# Interface mutations in a minibinder designed against protein YciN

The target was protein YciN.

Target sequence: MSPEHQVNEEKRPISRQSLLVEANDIIKHHDDYLHGMVADSVEQKNGVLVFRGEFFLDENGIPTLKSTAVFNMFKHLAHVLSEKYYLVD

Starting minibinder sequence: MPLTPEEALRLVTPDGSDEIALYTLRVFIEVLKPAAVEDAGRSEGIAGSIRALIELFERKVRELERRLAQ

Computed backbone of the complex, before any changes:
Amino acid sequence: MSPEHQVNEEKRPISRQSLLVEANDIIKHHDDYLHGMVADSVEQKNGVLVFRGEFFLDENGIPTLKSTAVFNMFKHLAHVLSEKYYLVD
Amino acid sequence: MPLTPEEALRLVTPDGSDEIALYTLRVFIEVLKPAAVEDAGRSEGIAGSIRALIELFERKVRELERRLAQ
């Protein structure tokens, strides 16, 4: 099997640092971007890339509307990036 | 502004795969848990409200776990 005939259905390896750079690039260019949105860590669980970052909880720890926007953005990141990559160190 | 019950319900409605929703909700629950404990700076009422949100999200997690186990 040659590289030219390889079906491009397989996930590609990516480092944690490169993954977070790409994730934050997606966030900043997304139509739903709100100032301060950032992914600052990622883990892989059962083939799913799971992102964490600033959630903008209020002073009492209660989620806000901005928190829901972050949650939905991190679902979007997981959807898009888990199809493309698997995490390697 | 605090999250309303309607907004919380939208968070438990999956967009995309059940597996993505499950792991994403688990992270959100983990983030909320420190605030669900009454302490010197947080009233019993506020901690109770956060525990109620966590219970809503945990029920959705159990539903997703059941669906993924099929």

All structures and binding outcomes described here were predicted by computation, and none was measured.

## The binder's central helix and N-terminal region

In step 1, the binder carried P14R and F28L, and its predicted affinity fell. In the parent sequence, F28 on helix 2 nestled among target F55, P63 and F71, whereas the loop residue P14 only grazed target K75. The variant could not be placed reliably on the target. Leucine may have filled the hydrophobic site less well than a phenyl ring, although the two mutations were not separated. The starting design remained the parent.

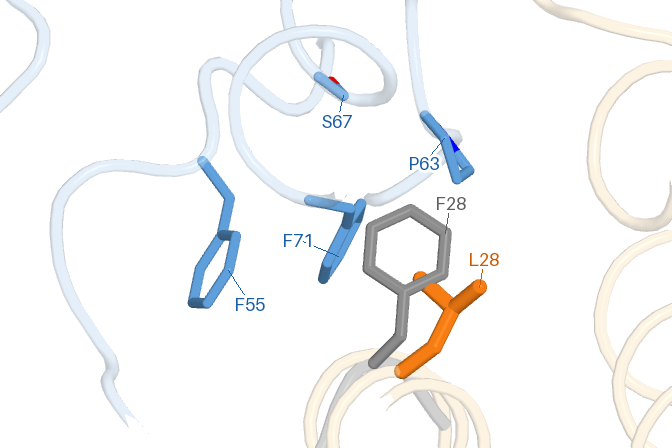
F28L beside target F55, P63, S67 and F71, with the old side chain in gray, the new one in orange and target residues in blue. Throughout, dashed lines are the polar contacts of just the one model drawn; the discussion ignores those that don't recur across predictions.

Step 2 combined L11Y and E30Q, which the prediction placed far below the parent sequence. Binder L11, on helix 1, had rested against target T68 and F71, and E30, on helix 2, had formed a salt bridge with target R52. No dependable complex emerged. Glutamine lacks the charge for that bridge, and tyrosine is larger and more polar than leucine, so either could have contributed.

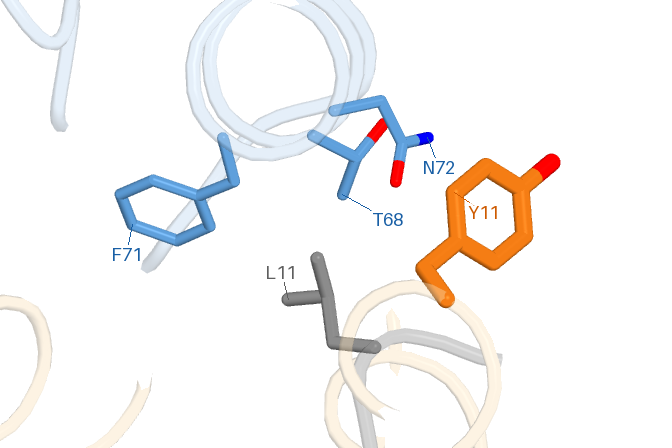
L11Y with target T68, F71 and N72.

Following M1Y and I20L in step 3, the target was expected to be bound much less well. Binder I20, on helix 2, had lain against K75, A78 and H79 of a target helix, while the terminal M1 only brushed target P63 and T64. The variant's position was uncertain. Leucine is as large as isoleucine but branches differently, so shape may have mattered at position 20, though an effect of the tyrosine could not be excluded.

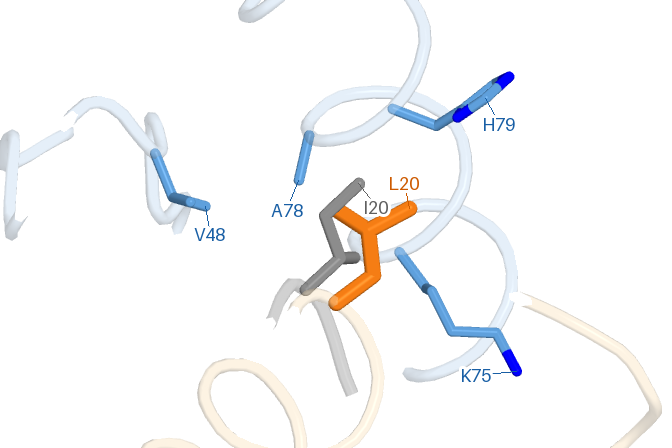
I20L with target V48, K75, A78 and H79.

For I20D with V27W, in step 4, the computed verdict was far worse. Binder V27, on helix 2, had contacted R52 on a target strand, and neither new residue could be located with confidence. Aspartate would put a charge near target A78 where there had been hydrocarbon, and tryptophan might crowd a space that had accommodated valine.

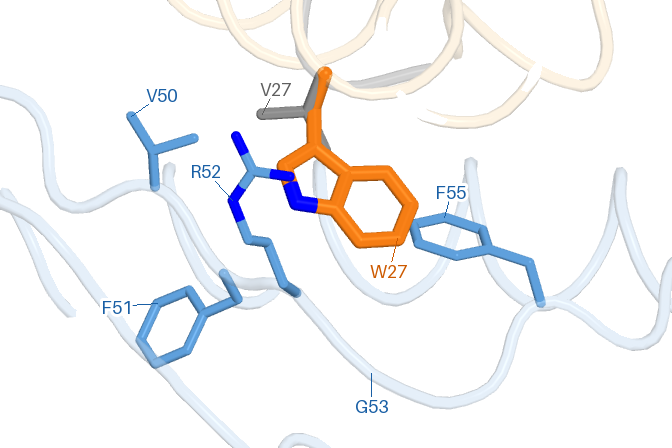
V27W, with the variant laid onto the earlier design's pose, near target V50, F51, R52 and F55.

In step 5, I20Y and Y23I greatly weakened predicted binding. Binder Y23, one helical turn from I20, had spread across target K45, N46, V48 and V50. The exchange preserved the binder's composition but gave no trustworthy binding mode, suggesting that the aromatic and branched side chains were not interchangeable between these neighboring sites.

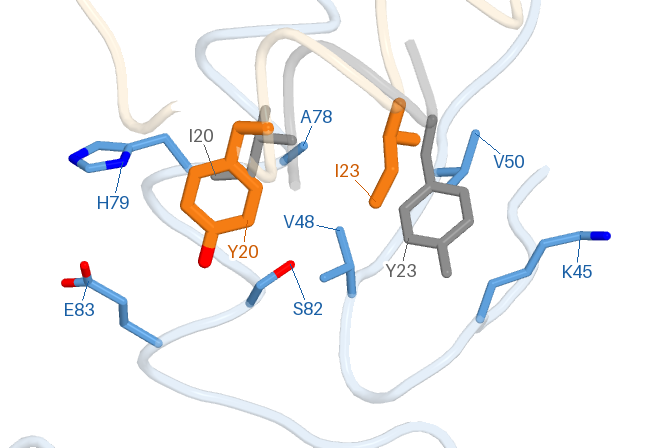
I20Y and Y23I with target K45, V48, V50, A78 and H79.

When the binder carried L3Q and A35L, in step 6, its modelled affinity dropped sharply. L3, in the binder's N-terminal loop, had leaned on target P63 and T64 and shared a backbone-to-backbone hydrogen bond with P63. Binder A35, on helix 2, had sat against target G61. The new contacts were unresolved, but a polar glutamine may have suited the proline ring poorly, and leucine may have been too large for the close approach to glycine.

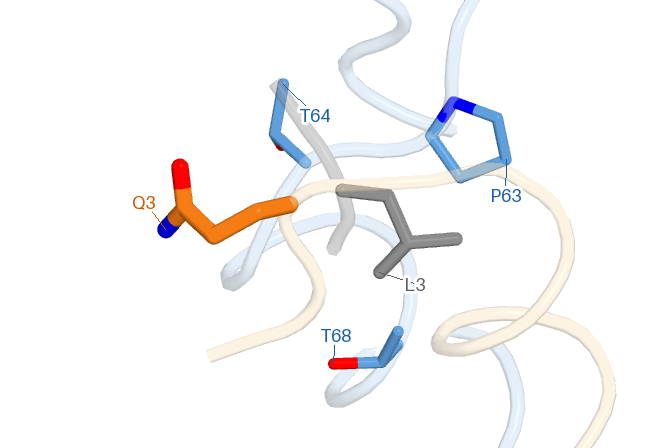
L3Q with target P63, T64 and T68.

Step 7 paired E19H with F28L and was ranked below the parent sequence in predicted binding. Binder E19, on helix 2, had touched target V48, and the variant had no well-defined placement. The similar decline in step 1, which shared F28L, was consistent with a cost for removing the ring from target F55, P63 and F71, although F28L was never tested alone.

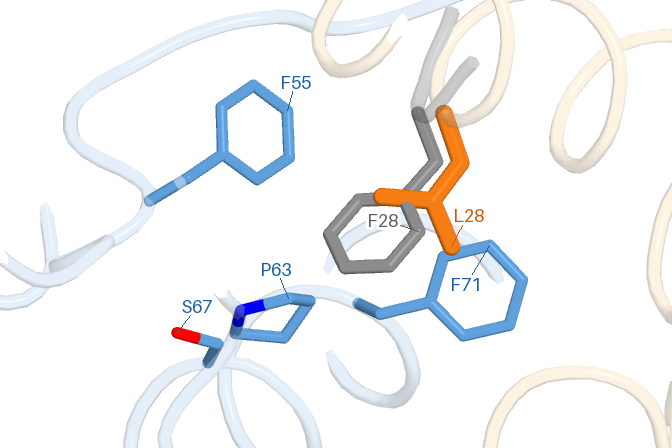
F28L with target F55, P63, S67 and F71.

After L3W and I20M in step 8, the target was predicted to be held far more weakly. Both residues stayed hydrophobic, yet the complex could not be modelled reliably. Hydrophobicity alone was apparently insufficient. Tryptophan may have been too bulky for the place of L3 beside target P63, or flexible methionine a poor substitute for I20 against the target helix.

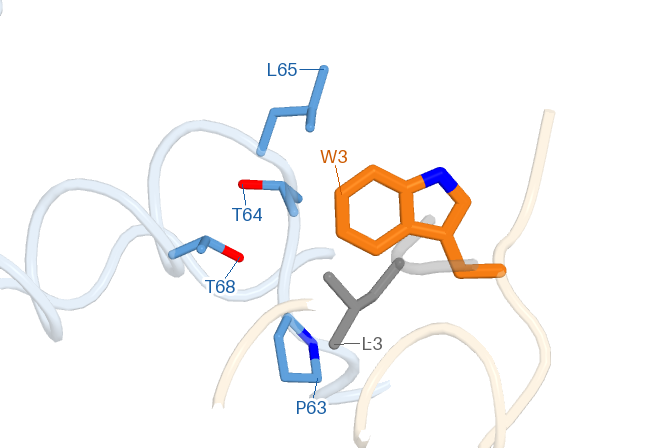
L3W with target P63, T64, L65 and T68.

The prediction for E7F and Y23F, in step 9, was in short much worse. Binder E7, on helix 1, had contacted target L65, and Y23 had covered the patch around target N46 and V48. With the variant's arrangement uncertain, the contacts did not explain so large a loss. Removal of the tyrosine hydroxyl and added bulk at position 7 were both possible causes.

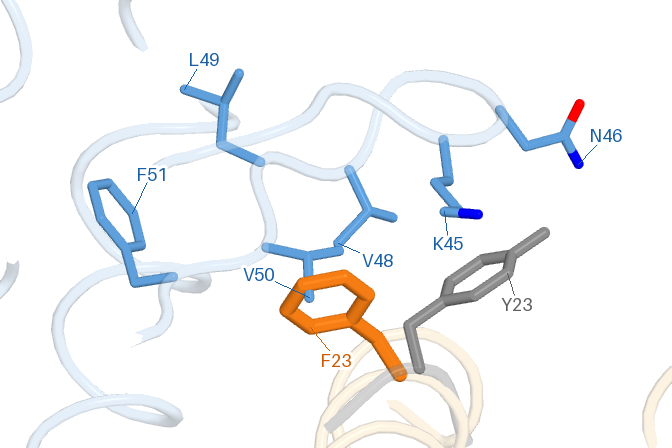
Y23F, with the variant laid onto the earlier design's pose, near target K45, N46, V48 and V50.

In step 10, T24N and F28L severely weakened computed binding and left no credible complex. Binder T24, on helix 2, had met target F71 and K75, so both mutations altered neighbors of F71. The loss exceeded those of the other F28L variants, hinting that asparagine replaced the methyl-bearing threonine poorly, although those variants had second mutations of their own.

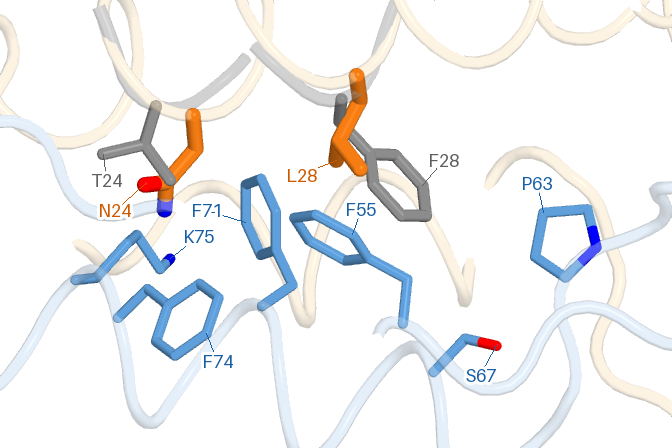
F28L and T24N with target F55, P63, F71, F74 and K75.

With L3P and I20V in the binder, in step 11, expected affinity fell. The bound geometry was again unclear. Proline may have distorted the binder backbone that paired with target P63, and valine would reach less far toward target K75, A78 and H79. The loss was milder than in earlier steps that changed position 20, perhaps because valine kept the β-branching of isoleucine. None of the mutations up to this point was carried forward.

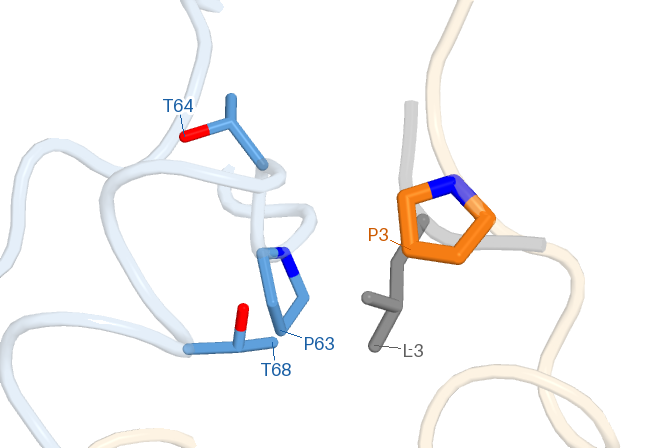
L3P with target P63, T64 and T68.

## The margins of the interface

Step 12 introduced D39A and S49Q, which the calculation placed far above the parent sequence. Neither binder D39, on helix 2, nor S49, on helix 3, had made a consistent target contact. A39 now lightly touched target N60 and Q49 grazed target I62, while binder Y23 lost its packing against target N46.

These small contacts did not account for the size of the gain. Removing a negative charge near the target loop bearing D58 and E59 may have relieved repulsion, and both new residues favor helices more than those they replaced. Both mutations entered the parent sequence.

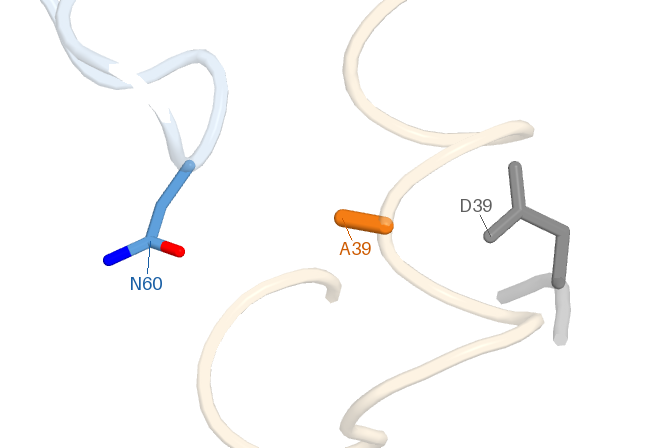
D39A near target N60, with the old binder laid onto the new pose.

Following A21I and R26E in step 13, the target was predicted to be bound better than by the updated parent. Neither helix 2 position had engaged the target steadily before. Binder E26 now formed a salt bridge with target K45, and I21 skimmed target F71 and K75. Reversing the charge beside a lysine offered a plausible explanation, though the added hydrophobic surface could also have helped. Both mutations were retained.

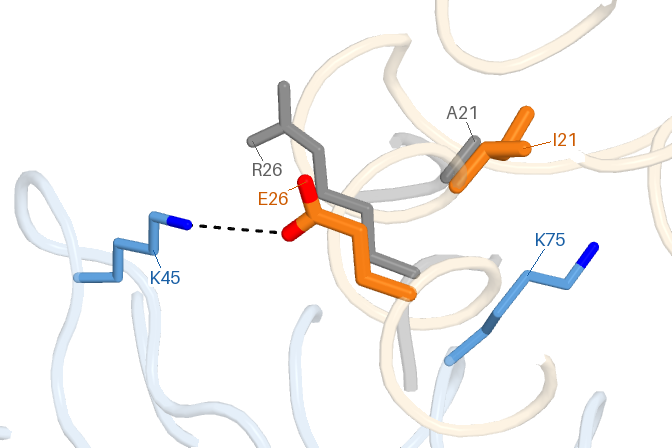
A21I and R26E with target K45 and K75.

## The target's N60–T64 loop and adjoining helix

For L3Y with L11D, in step 14, the predicted result was in a word worse. In the parent sequence, binder L3 contacted target P63, T64 and L65 and made its backbone hydrogen bond with P63, whereas Y3 kept only the L65 contact. Binder P2 also lost touch with target I62, and binder V12 with target T68.

Binder D11 preserved both the contact with target T68 and the backbone hydrogen bond to target N72 that L11 made in this parent. The pattern suggested a loosened N-terminal loop, without ruling out a cost from the new charge. Neither mutation was kept.

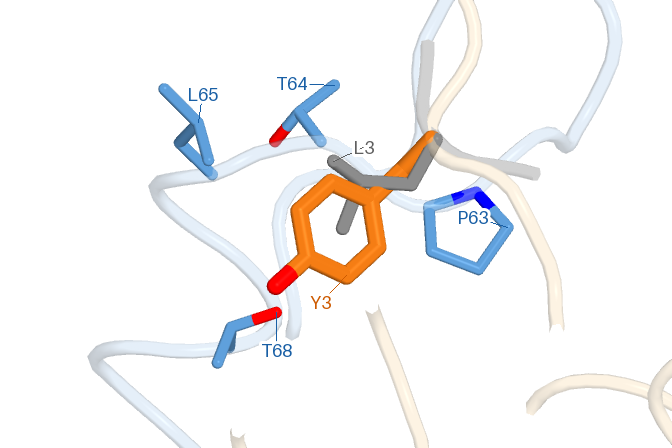
L3Y with target P63, T64, L65 and T68.

In step 15, I46V and L53H strengthened modelled binding. On helix 3 of the binder, I46 had touched target N60 and I62, while the shorter V46 reached only N60. Binder H53 lay against target P63, as L53 had. The contacts gave no clear reason for the gain, although a histidine ring can stack favorably on proline. Both mutations joined the parent sequence.

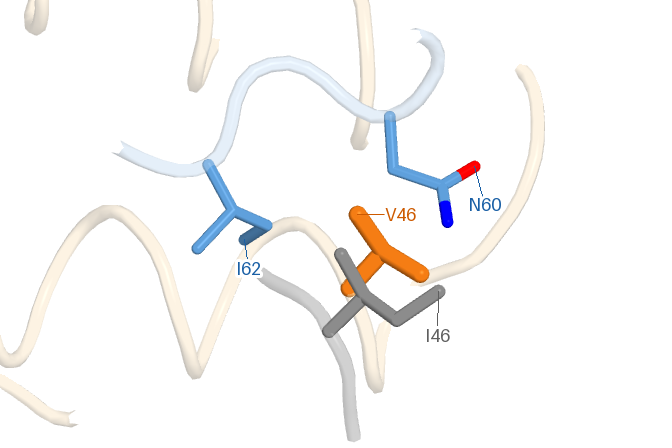
I46V with target N60 and I62.

When the binder carried I20K and V46E, in step 16, its predicted affinity fell steeply, and no reliable complex was obtained. Lysine would bring a positive charge to the site where I20 had met target K75, A78 and H79. Glutamate would put a negative charge beside target N60, close in sequence to the acidic D58 and E59. Repulsion or lost nonpolar contact at either site could have been responsible, and the pair was discarded.

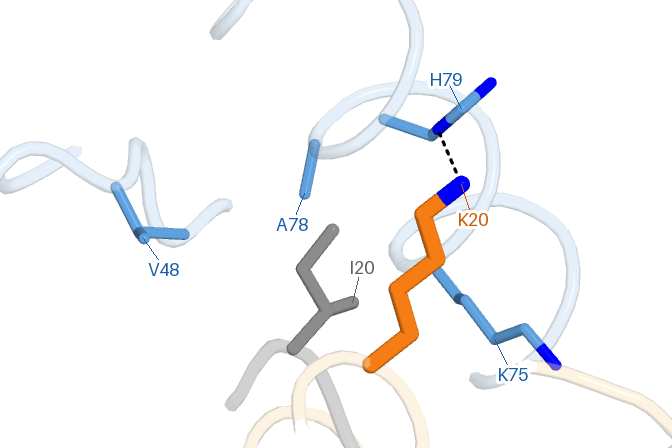
I20K with target V48, K75, A78 and H79.

## The assembled interface

The highest-ranked design came from step 15 and carried A21I, R26E, D39A, I46V, S49Q and L53H. It was predicted to bind far better than the starting design, and its interface was modelled with confidence.

Final sequence: MPLTPEEALRLVTPDGSDEIILYTLEVFIEVLKPAAVEAAGRSEGVAGQIRAHIELFERKVRELERRLAQ

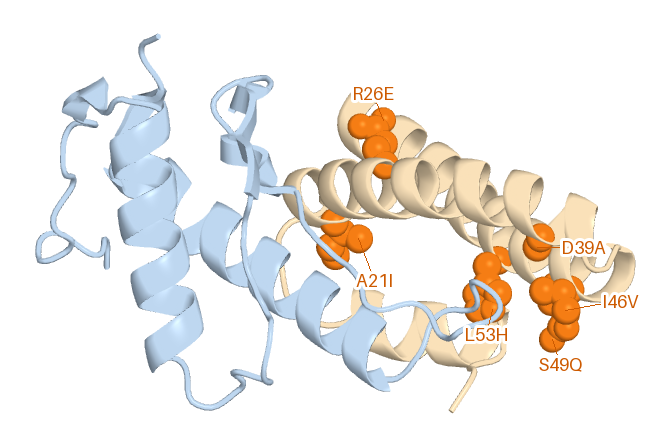
The whole final complex, with the target in pale blue, the binder in pale orange and side chains that differ from the start as orange spheres.

The predictions favored a binder whose helix 2 presented closely fitted, largely nonpolar side chains. These were isoleucine at 20 against target K75, A78 and H79, threonine at 24 beside target F71, and phenylalanine at 28 among target F55, P63 and F71, supported by binder L25, V27, V31 and L32. Tyrosine at 23 covered target V48 and V50 and, in the final model, hydrogen-bonded to target N46. Glutamates at 26 and 30 complemented target K45 and R52.

Around this core, the favored designs kept leucine at 3, with its backbone bond to target P63, and leucine at 11 against target T68. Toward the target loop, they presented alanine at 39, valine at 46, glutamine at 49, isoleucine at 50 and histidine at 53.

Because mutations came in pairs, preferences at single positions remained inferences. With that limit, the predictions argued against replacing binder L3, I20 or Y23, even conservatively, and against removing the ring at 28 or the charge at 30. They also disfavored added bulk at 27 or 35 and acidic side chains facing the target loop around N60.